User: A methionine sits beside a patch of helical leucines on my target, a putative restriction endonuclease domain-containing protein. What suits this site?

Target: MSVASFTHHNGPWTVPDVLSLPEDRTVRYELLGESLVMSPAPGLRHQRASFRLHVALDAAARAAGTPVEVLEAINVTLPSGLVVPDIVVADAGATAEDQASIDADAVQLVIELVSPGNKTMDRKLKPLLYAEAAIPHYWRLEFDPAPRLIISELDSGRYTETAIALPGTATRIETPFPFEIDPAGLARQ

Starting binder: MSDIKEVKIKDSDGDEYTVVAKKVMGIYLANVIDLDGNPHPLAFADDDSYDEIEDELPAGFEVVR

Backbone model:
């Protein structure tokens, strides 16, 4: 694999530049404020939780008859860059073509599973970027000390936390579609 | 106001890297670059001043003096 595109890149990074990078399954590339961000592949706990949450959301969306698709780690184009959220719930019409990215205006919900060394990213920076893109729902799964799902909705240009799903109890969430989850099972080995 | 700052760090093996921090929407976004100019898969954000980035370093990294 050639690394020349990193070491010889001139000027600010653009979305097309990032989408043209060679694929590497061990890393994830994002463009935040003209800066290329490189993140490692997630660990086992993260991957286990992502799969289980994806399956639960997909089942709930189908049961509700909501015309959406639940996807993991896809490119989403924002006004301020390019992100790869852990889970995306997007309008089904926007995913009909096999394309490298989707626009944020087709996204109903973004979910981030918080990594140990990146908390400010998911708690503060990412929500600001998603709010600027007018994404209606933002959820954050925190793992430590126990898995909990923080539910936020966009209100007047910023997210307001409207619920927290605590482990050990099933919590019902009505938007973007009826969904019930007990987070305790998401990270369980 | 281009608020790009650089700090040299090293890991526990003595390998050196550069932290490049830029303010994005009022929050510092820090990336790590190795000596060859390649991205290192370690990025973090901090809503404090640039001087506090040193306090946000992962375990096993320290500033090169």
């Amino acid at each position: 694999m050639s690394v020349a595109s990193f070491t010889h890149h001139n000027g600010p990074w653009t979305v097309p530049d990032v989408l043209s990078l060679p694929e590497d399954r061990t890393v994830r590339y994002e463009l935040l404020g003209e800066s290329l961000v490189m993140s490692p592949a997630p660990g086992l706990r993260h991957q286990r939780a992502s799969f289980r949450l994806h399956v639960a959301l997909d089942a709930a969306a189908r049961a509700a008859g909501t015309p959406v698709e639940v996807l993991e780690a896809i490119n989403v184009t924002l006004p301020s860059g390019l992100v790869v959220p852990d889970i995306v719930v997007a309008d089904a019409g926007a995913t009909a073509e096999d394309q490298a990215s989707i626009d944020a205006d087709a996204v109903q919900l973004v979910i981030e599973l918080v990594s140990p060394g990146n908390k400010t990213m998911d708690r503060k920076l990412k929500p600001l970027l998603y709010a600027e893109a007018a994404i209606p729902h933002y959820w954050r799964l925190e793992f430590d000390p126990a898995p909990r799902l923080i539910i936020s909705e966009l209100d007047s240009g910023r997210y307001t936390e409207t619920a927290i799903a605590l482990p050990g109890t099933a919590t019902r969430i009505e938007t973007p579609f009826p969904f019930e989850i007990d987070p305790a099972g998401l990270a369980r080995q | 106001m281009s608020d790009i700052k650089e700090v040299k760090i090293k890991d526990s093996d003595g390998d050196e890297y550069t932290v490049v921090a830029k303010k994005v929407m009022g929050i510092y976004l820090a990336n790590v670059i190795d000596l060859d100019g390649n991205p290192h898969p370690l990025a973090f954000a901090d809503d404090d001043s640039y001087d506090e980035i040193e306090d946000e370093l992962p375990a096993g990294f320290e500033v090169v003096r």

Advisor: The binder lays its strands against target Met121, Leu125 and their neighbours, with salt bridges to target Glu34 and Lys124. All structures and binding effects here are computed, not measured.

User: Binder Val24 touches target Gly33 and Leu125. What does Val24→Ile do?

Advisor: Predicted affinity is about unchanged, so the starting design remains the current lead. Isoleucine touches only Leu125, and its extra carbon apparently adds little.

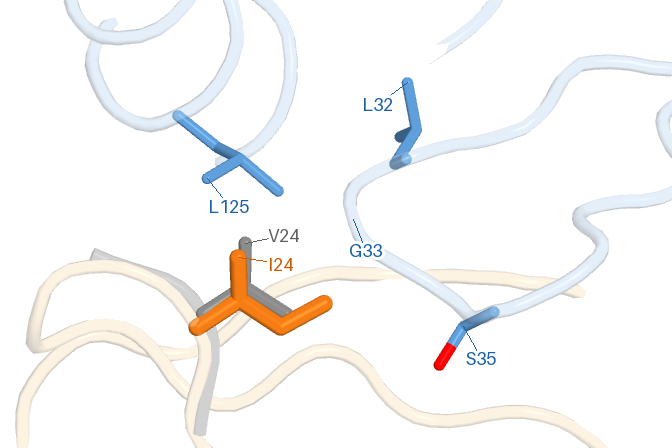
Val24→Ile near target Gly33 and Leu125, with the old side chain gray, the new orange and target residues blue. Only one of the repeated predictions is pictured each time, with dashes for its possible hydrogen bonds; some don't hold up in repeat predictions, and the text doesn't count them.

User: And Ile27→Leu/Ala43→Tyr? Ile27 rests on target Lys124, Leu125 and Leu128, while Ala43 grazes target Val37, Met38, Gly117 and Asn118.

Advisor: This variant is predicted to impair binding. It yields no reliable pose, and the pair alone cannot show which mutation is responsible.

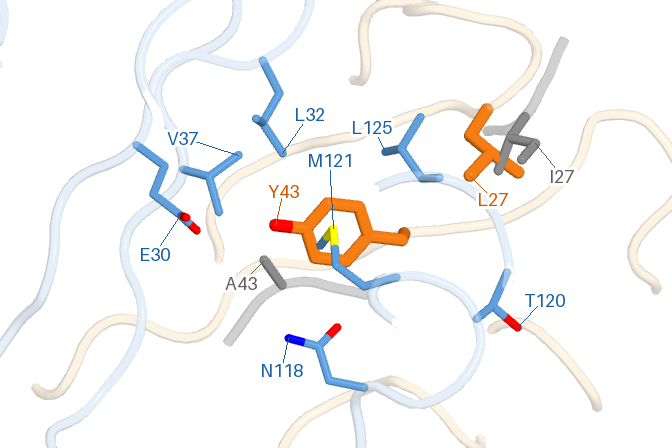
Ile27→Leu/Ala43→Tyr overlaid on the earlier pose, near target Val37, Met121 and Leu125.

User: What about Ile27→Glu/Ala43→Gln at the same positions?

Advisor: It comes out level in the prediction and is not kept. The binder shifts, with Glu27 touching target Thr120 and Leu125 and forming a salt bridge to Lys124, while Gln43 meets target Pro40. The charge pair may offset lost hydrophobic packing.

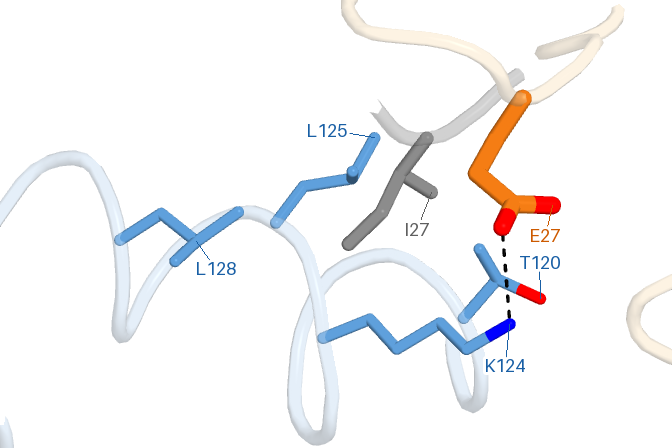
Ile27→Glu near target Thr120, Lys124 and Leu125.

User: Binder Phe44 only brushes target Gly117, Asn118 and Met121. How does Phe44→Tyr fare?

Advisor: It is expected to hurt. Without a dependable pose, contacts cannot explain the cost of the added hydroxyl.

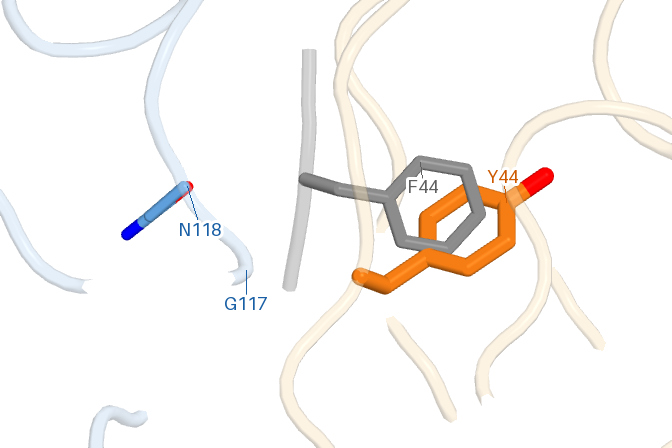
Phe44→Tyr overlaid on the earlier pose, near target Gly117 and Asn118.

User: Consider Met25→Asp/Leu29→Thr. Met25, in a loop, touches target Leu128, Leu129 and Glu132; Leu29, on a strand, touches target Leu32, Val37, Met121 and Leu125.

Advisor: Predicted affinity decreases sharply, and the binder's placement becomes uncertain. Shorter polar side chains probably cover these hydrophobic surfaces poorly, and aspartate may repel Glu132, though the effects cannot be separated.

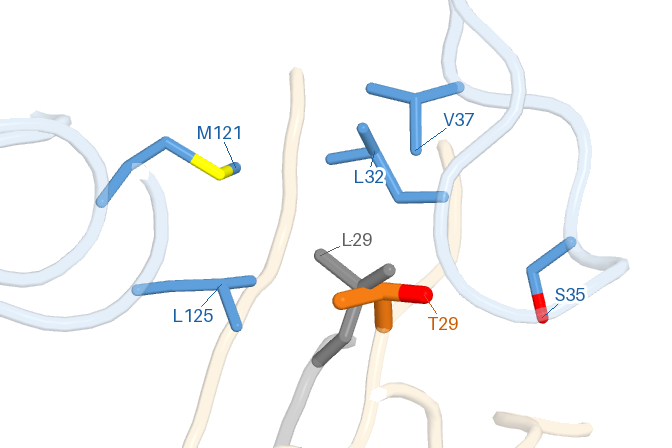
Leu29→Thr overlaid on the earlier pose, near target Leu32, Val37, Met121 and Leu125.

User: What of Phe44→Val/Asp47→Asn? Phe44 makes little contact, and loop residue Asp47 forms the salt bridge to target Lys124.

Advisor: The pair is predicted to diminish binding, with no trustworthy pose. Asparagine lacks the charge for that bridge, but losing the aromatic ring could also matter.

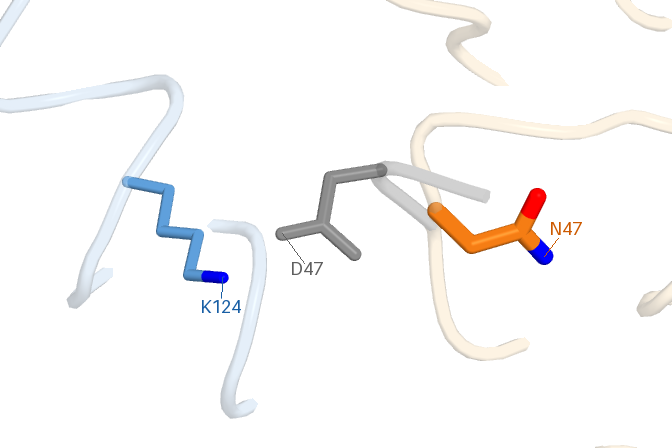
Asp47→Asn overlaid on the earlier pose, beside target Lys124.

User: And Ile27→Leu alone, against target Lys124, Leu125 and Leu128?

Advisor: Predicted binding holds steady, so the starting design is still the current lead. Leucine keeps Lys124 and Leu125. This suggests that bulky Tyr43, alone or in combination, caused the earlier pair's setback.

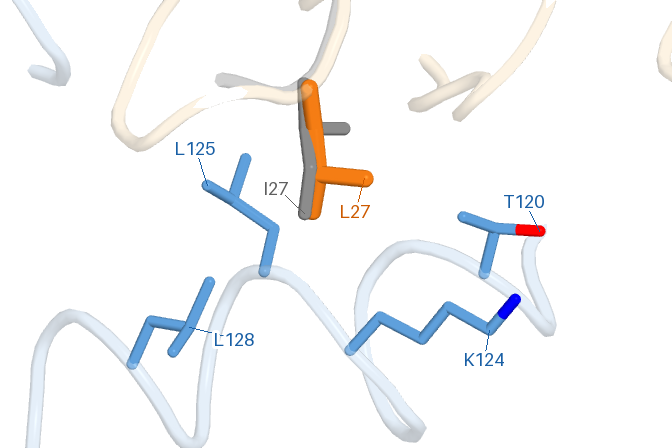
Ile27→Leu near target Lys124, Leu125 and Leu128.

User: Tyr50, on the binder's helix, has no lasting contact with the target. What happens with Tyr50→Asp?

Advisor: Predicted affinity increases greatly, and this variant becomes the current lead. Asp50 makes no lasting contact either, but the pose shifts. Binder Asn31 gains a hydrogen bond to the backbone of target Met38, binder Val24 trades target Leu125 for Leu32, and binder Ile27 trades target Leu128 for Thr120. Binder Met25 loses target Glu132. The benefit seems indirect, and the contacts do not establish its cause.

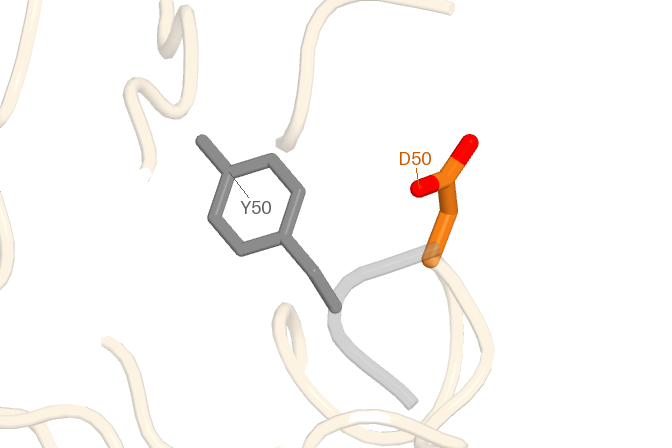
Tyr50→Asp with the old binder overlaid on the new pose and no target residue close enough to draw.

User: In this lead, binder strand residue Tyr17 touches target Val3. What does Tyr17→Glu do?

Advisor: It makes little predicted difference and is dropped. Glutamate loses the contact while binder Pro39 picks it up, so the ring appears dispensable.

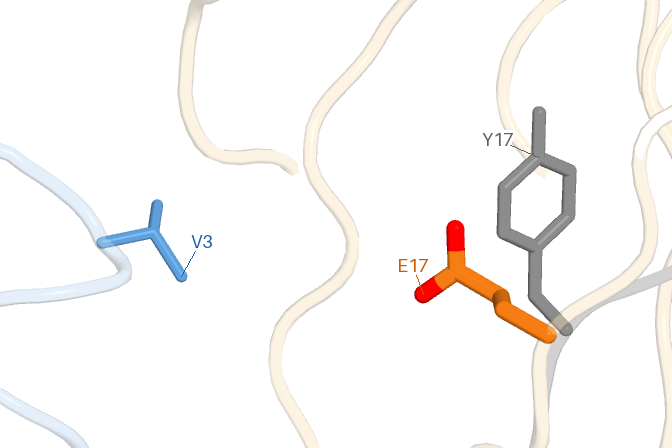
Tyr17→Glu near target Val3.

User: Binder Pro41 lies against target strand residues Val37 and Ser39. How about Pro41→Glu?

Advisor: It comes out behind in the prediction. Glutamate keeps those contacts and adds target Met121, but sits near target Glu30, so repulsion may outweigh the added packing. A salt bridge from binder Asp48 to target Lys124 also disappears.

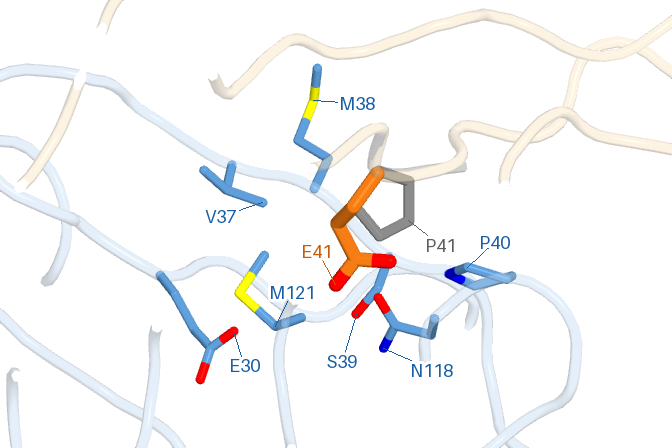
Pro41→Glu near target Glu30, Val37, Ser39 and Met121.

User: Glu56, on the binder's helix, hydrogen-bonds to the backbone of target Lys119 and Thr120. And Glu56→Ala?

Advisor: Predicted affinity hardly moves, and the current lead stays. Alanine gives up those bonds and touches target Asn118. The bonds may be worth little overall because water competes for them.

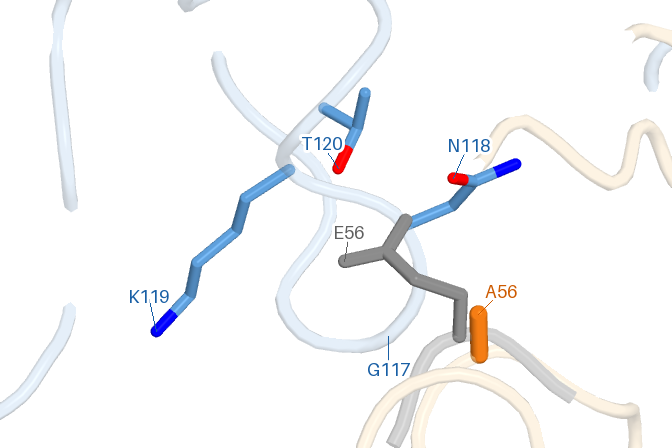
Glu56→Ala near target Asn118, Lys119 and Thr120.

User: Binder strand residue Asn31 hydrogen-bonds to the backbone of target Leu36 and Met38, and also leans on Met38. What about Asn31→Leu?

Advisor: It is predicted to impair binding severely. Leucine still touches Met38, but its similarly sized side chain cannot hydrogen-bond. It probably leaves the target's strand edge without polar partners, a cost that contacts gained elsewhere do not repay.

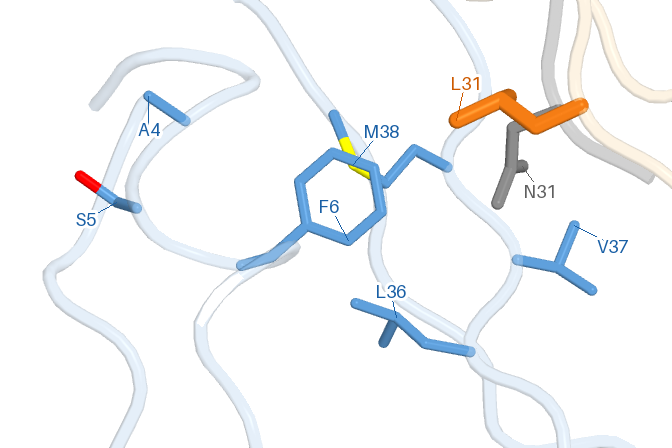
Asn31→Leu near target Leu36, Val37 and Met38.

User: How does Ile27→Lys/Glu56→Leu fare? Ile27 now touches target Thr120, Lys124 and Leu125, and Glu56 bonds to the backbone of target Lys119 and Thr120.

Advisor: It comes out far behind in the prediction, with no reliable pose. Since alanine is tolerated at 56, repulsion between binder Lys27 and target Lys124 is plausible, but Leu56 may contribute.

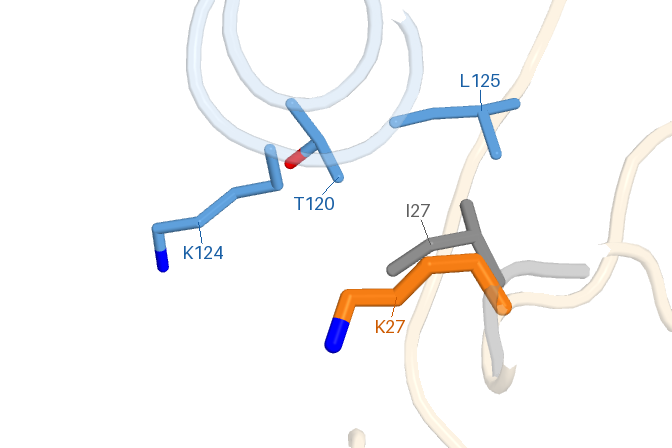
Ile27→Lys near target Thr120, Lys124 and Leu125.

User: And Glu56→Arg, at that same backbone contact?

Advisor: Predicted affinity decreases. Arginine hydrogen-bonds to target Thr120 but loses the bond to Lys119. Alanine loses that too, so the likelier problem is added bulk or positive charge near the target's lysines.

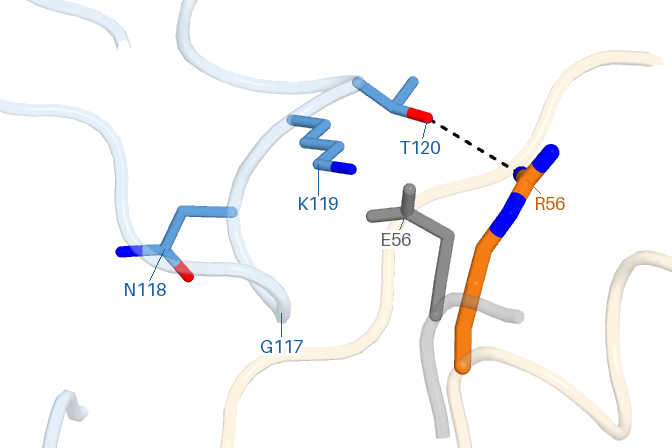
Glu56→Arg near target Lys119 and Thr120.

User: What does Ile27→Asn do against target Thr120, Lys124 and Leu125?

Advisor: It is expected to hurt, leaving the Asp50 variant as the current lead. Asparagine retains only Leu125. It apparently offers neither the hydrophobic surface of isoleucine or leucine nor glutamate's charge pairing.

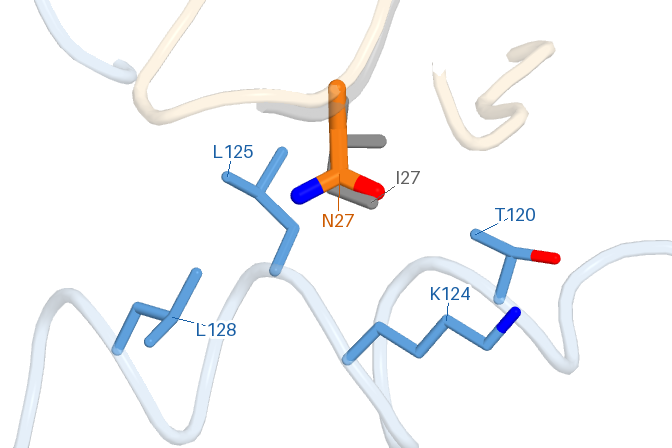
Ile27→Asn near target Thr120, Lys124 and Leu125.

User: Consider Ile9→Tyr/Met25→Arg. Ile9, on the binder's first strand, skims target Val3, and Met25 touches target Leu128 and Leu129.

Advisor: This variant is predicted to boost binding and becomes the current lead. Tyr9 has no persistent contact, while Arg25 lies along target Leu125 and Leu129 and forms a salt bridge with Glu132. Arginine's hydrocarbon stem and charged tip plausibly suit this border of the hydrophobic patch, although no variant isolates either mutation.

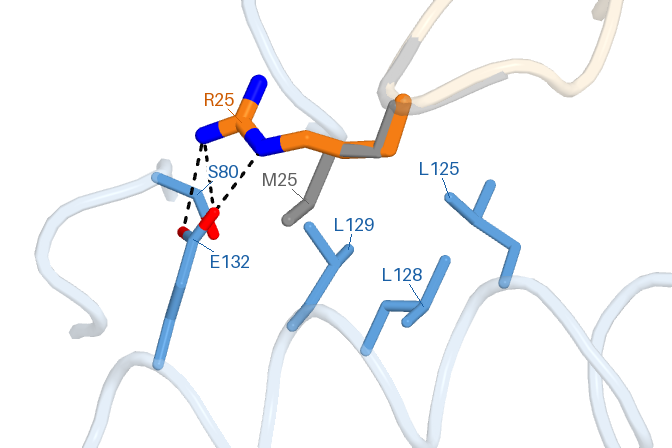
Met25→Arg near target Leu125, Leu129 and Glu132.

User: Binder Ala43 now sits against target Thr120 and Met121. What about Ala43→Ser?

Advisor: Predicted binding is much the same, so alanine stays. Serine keeps both contacts and adds a hydrogen bond to the Met121 backbone, which may only repay the cost of removing water from its hydroxyl.

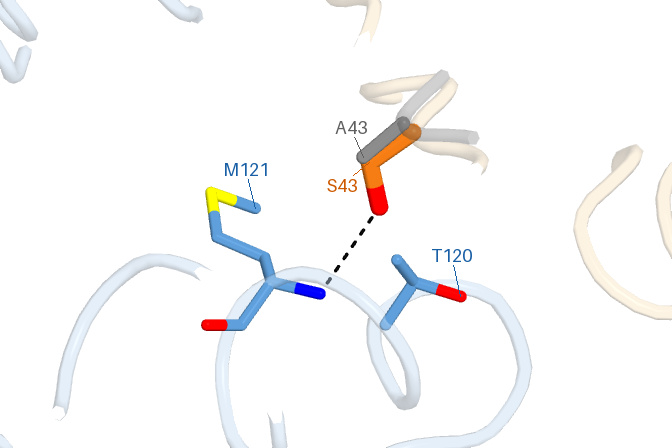
Ala43→Ser near target Thr120 and Met121.

User: Which design is best overall, and what does this target want?

Advisor: The best carries Ile9→Tyr/Met25→Arg/Tyr50→Asp and comes out far ahead of the start in the prediction, with a confidently modelled interface.

Final binder: MSDIKEVKYKDSDGDEYTVVAKKVRGIYLANVIDLDGNPHPLAFADDDSDDEIEDELPAGFEVVR

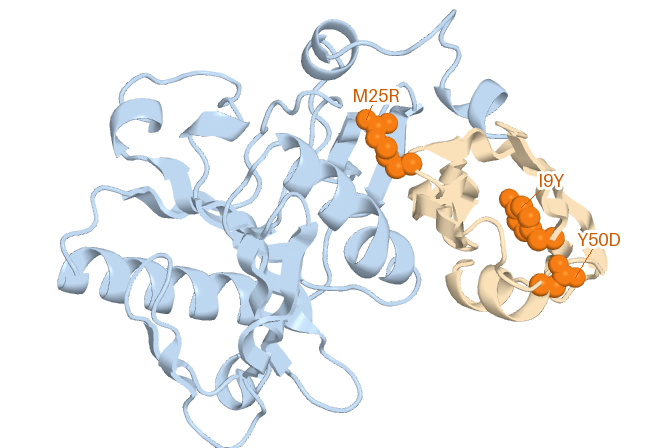
The final complex, with the target pale blue, the binder pale orange and the mutated side chains as orange spheres.

The predictions favor asparagine at binder position 31, bonding to the backbone of target Leu36 and Met38, alongside hydrophobic residues at binder positions 24, 27 and 29 that cover target Leu32 and Leu125. Compact binder residues at 41 and 43 fit against target Met121. At the edges, binder Lys22 and Arg25 pair with target Glu34 and Glu132. Aspartate is strongly favored over tyrosine at binder position 50, despite making no steady contact.

The predictions disfavor leucine at binder position 31, asparagine at 27, tyrosine at 44, glutamate at 41 near target Glu30, and arginine at 56 near target Lys119. Paired mutations also argue, less certainly, against binder Tyr43, Lys27, Asp25 with Thr29, and Val44 with Asn47.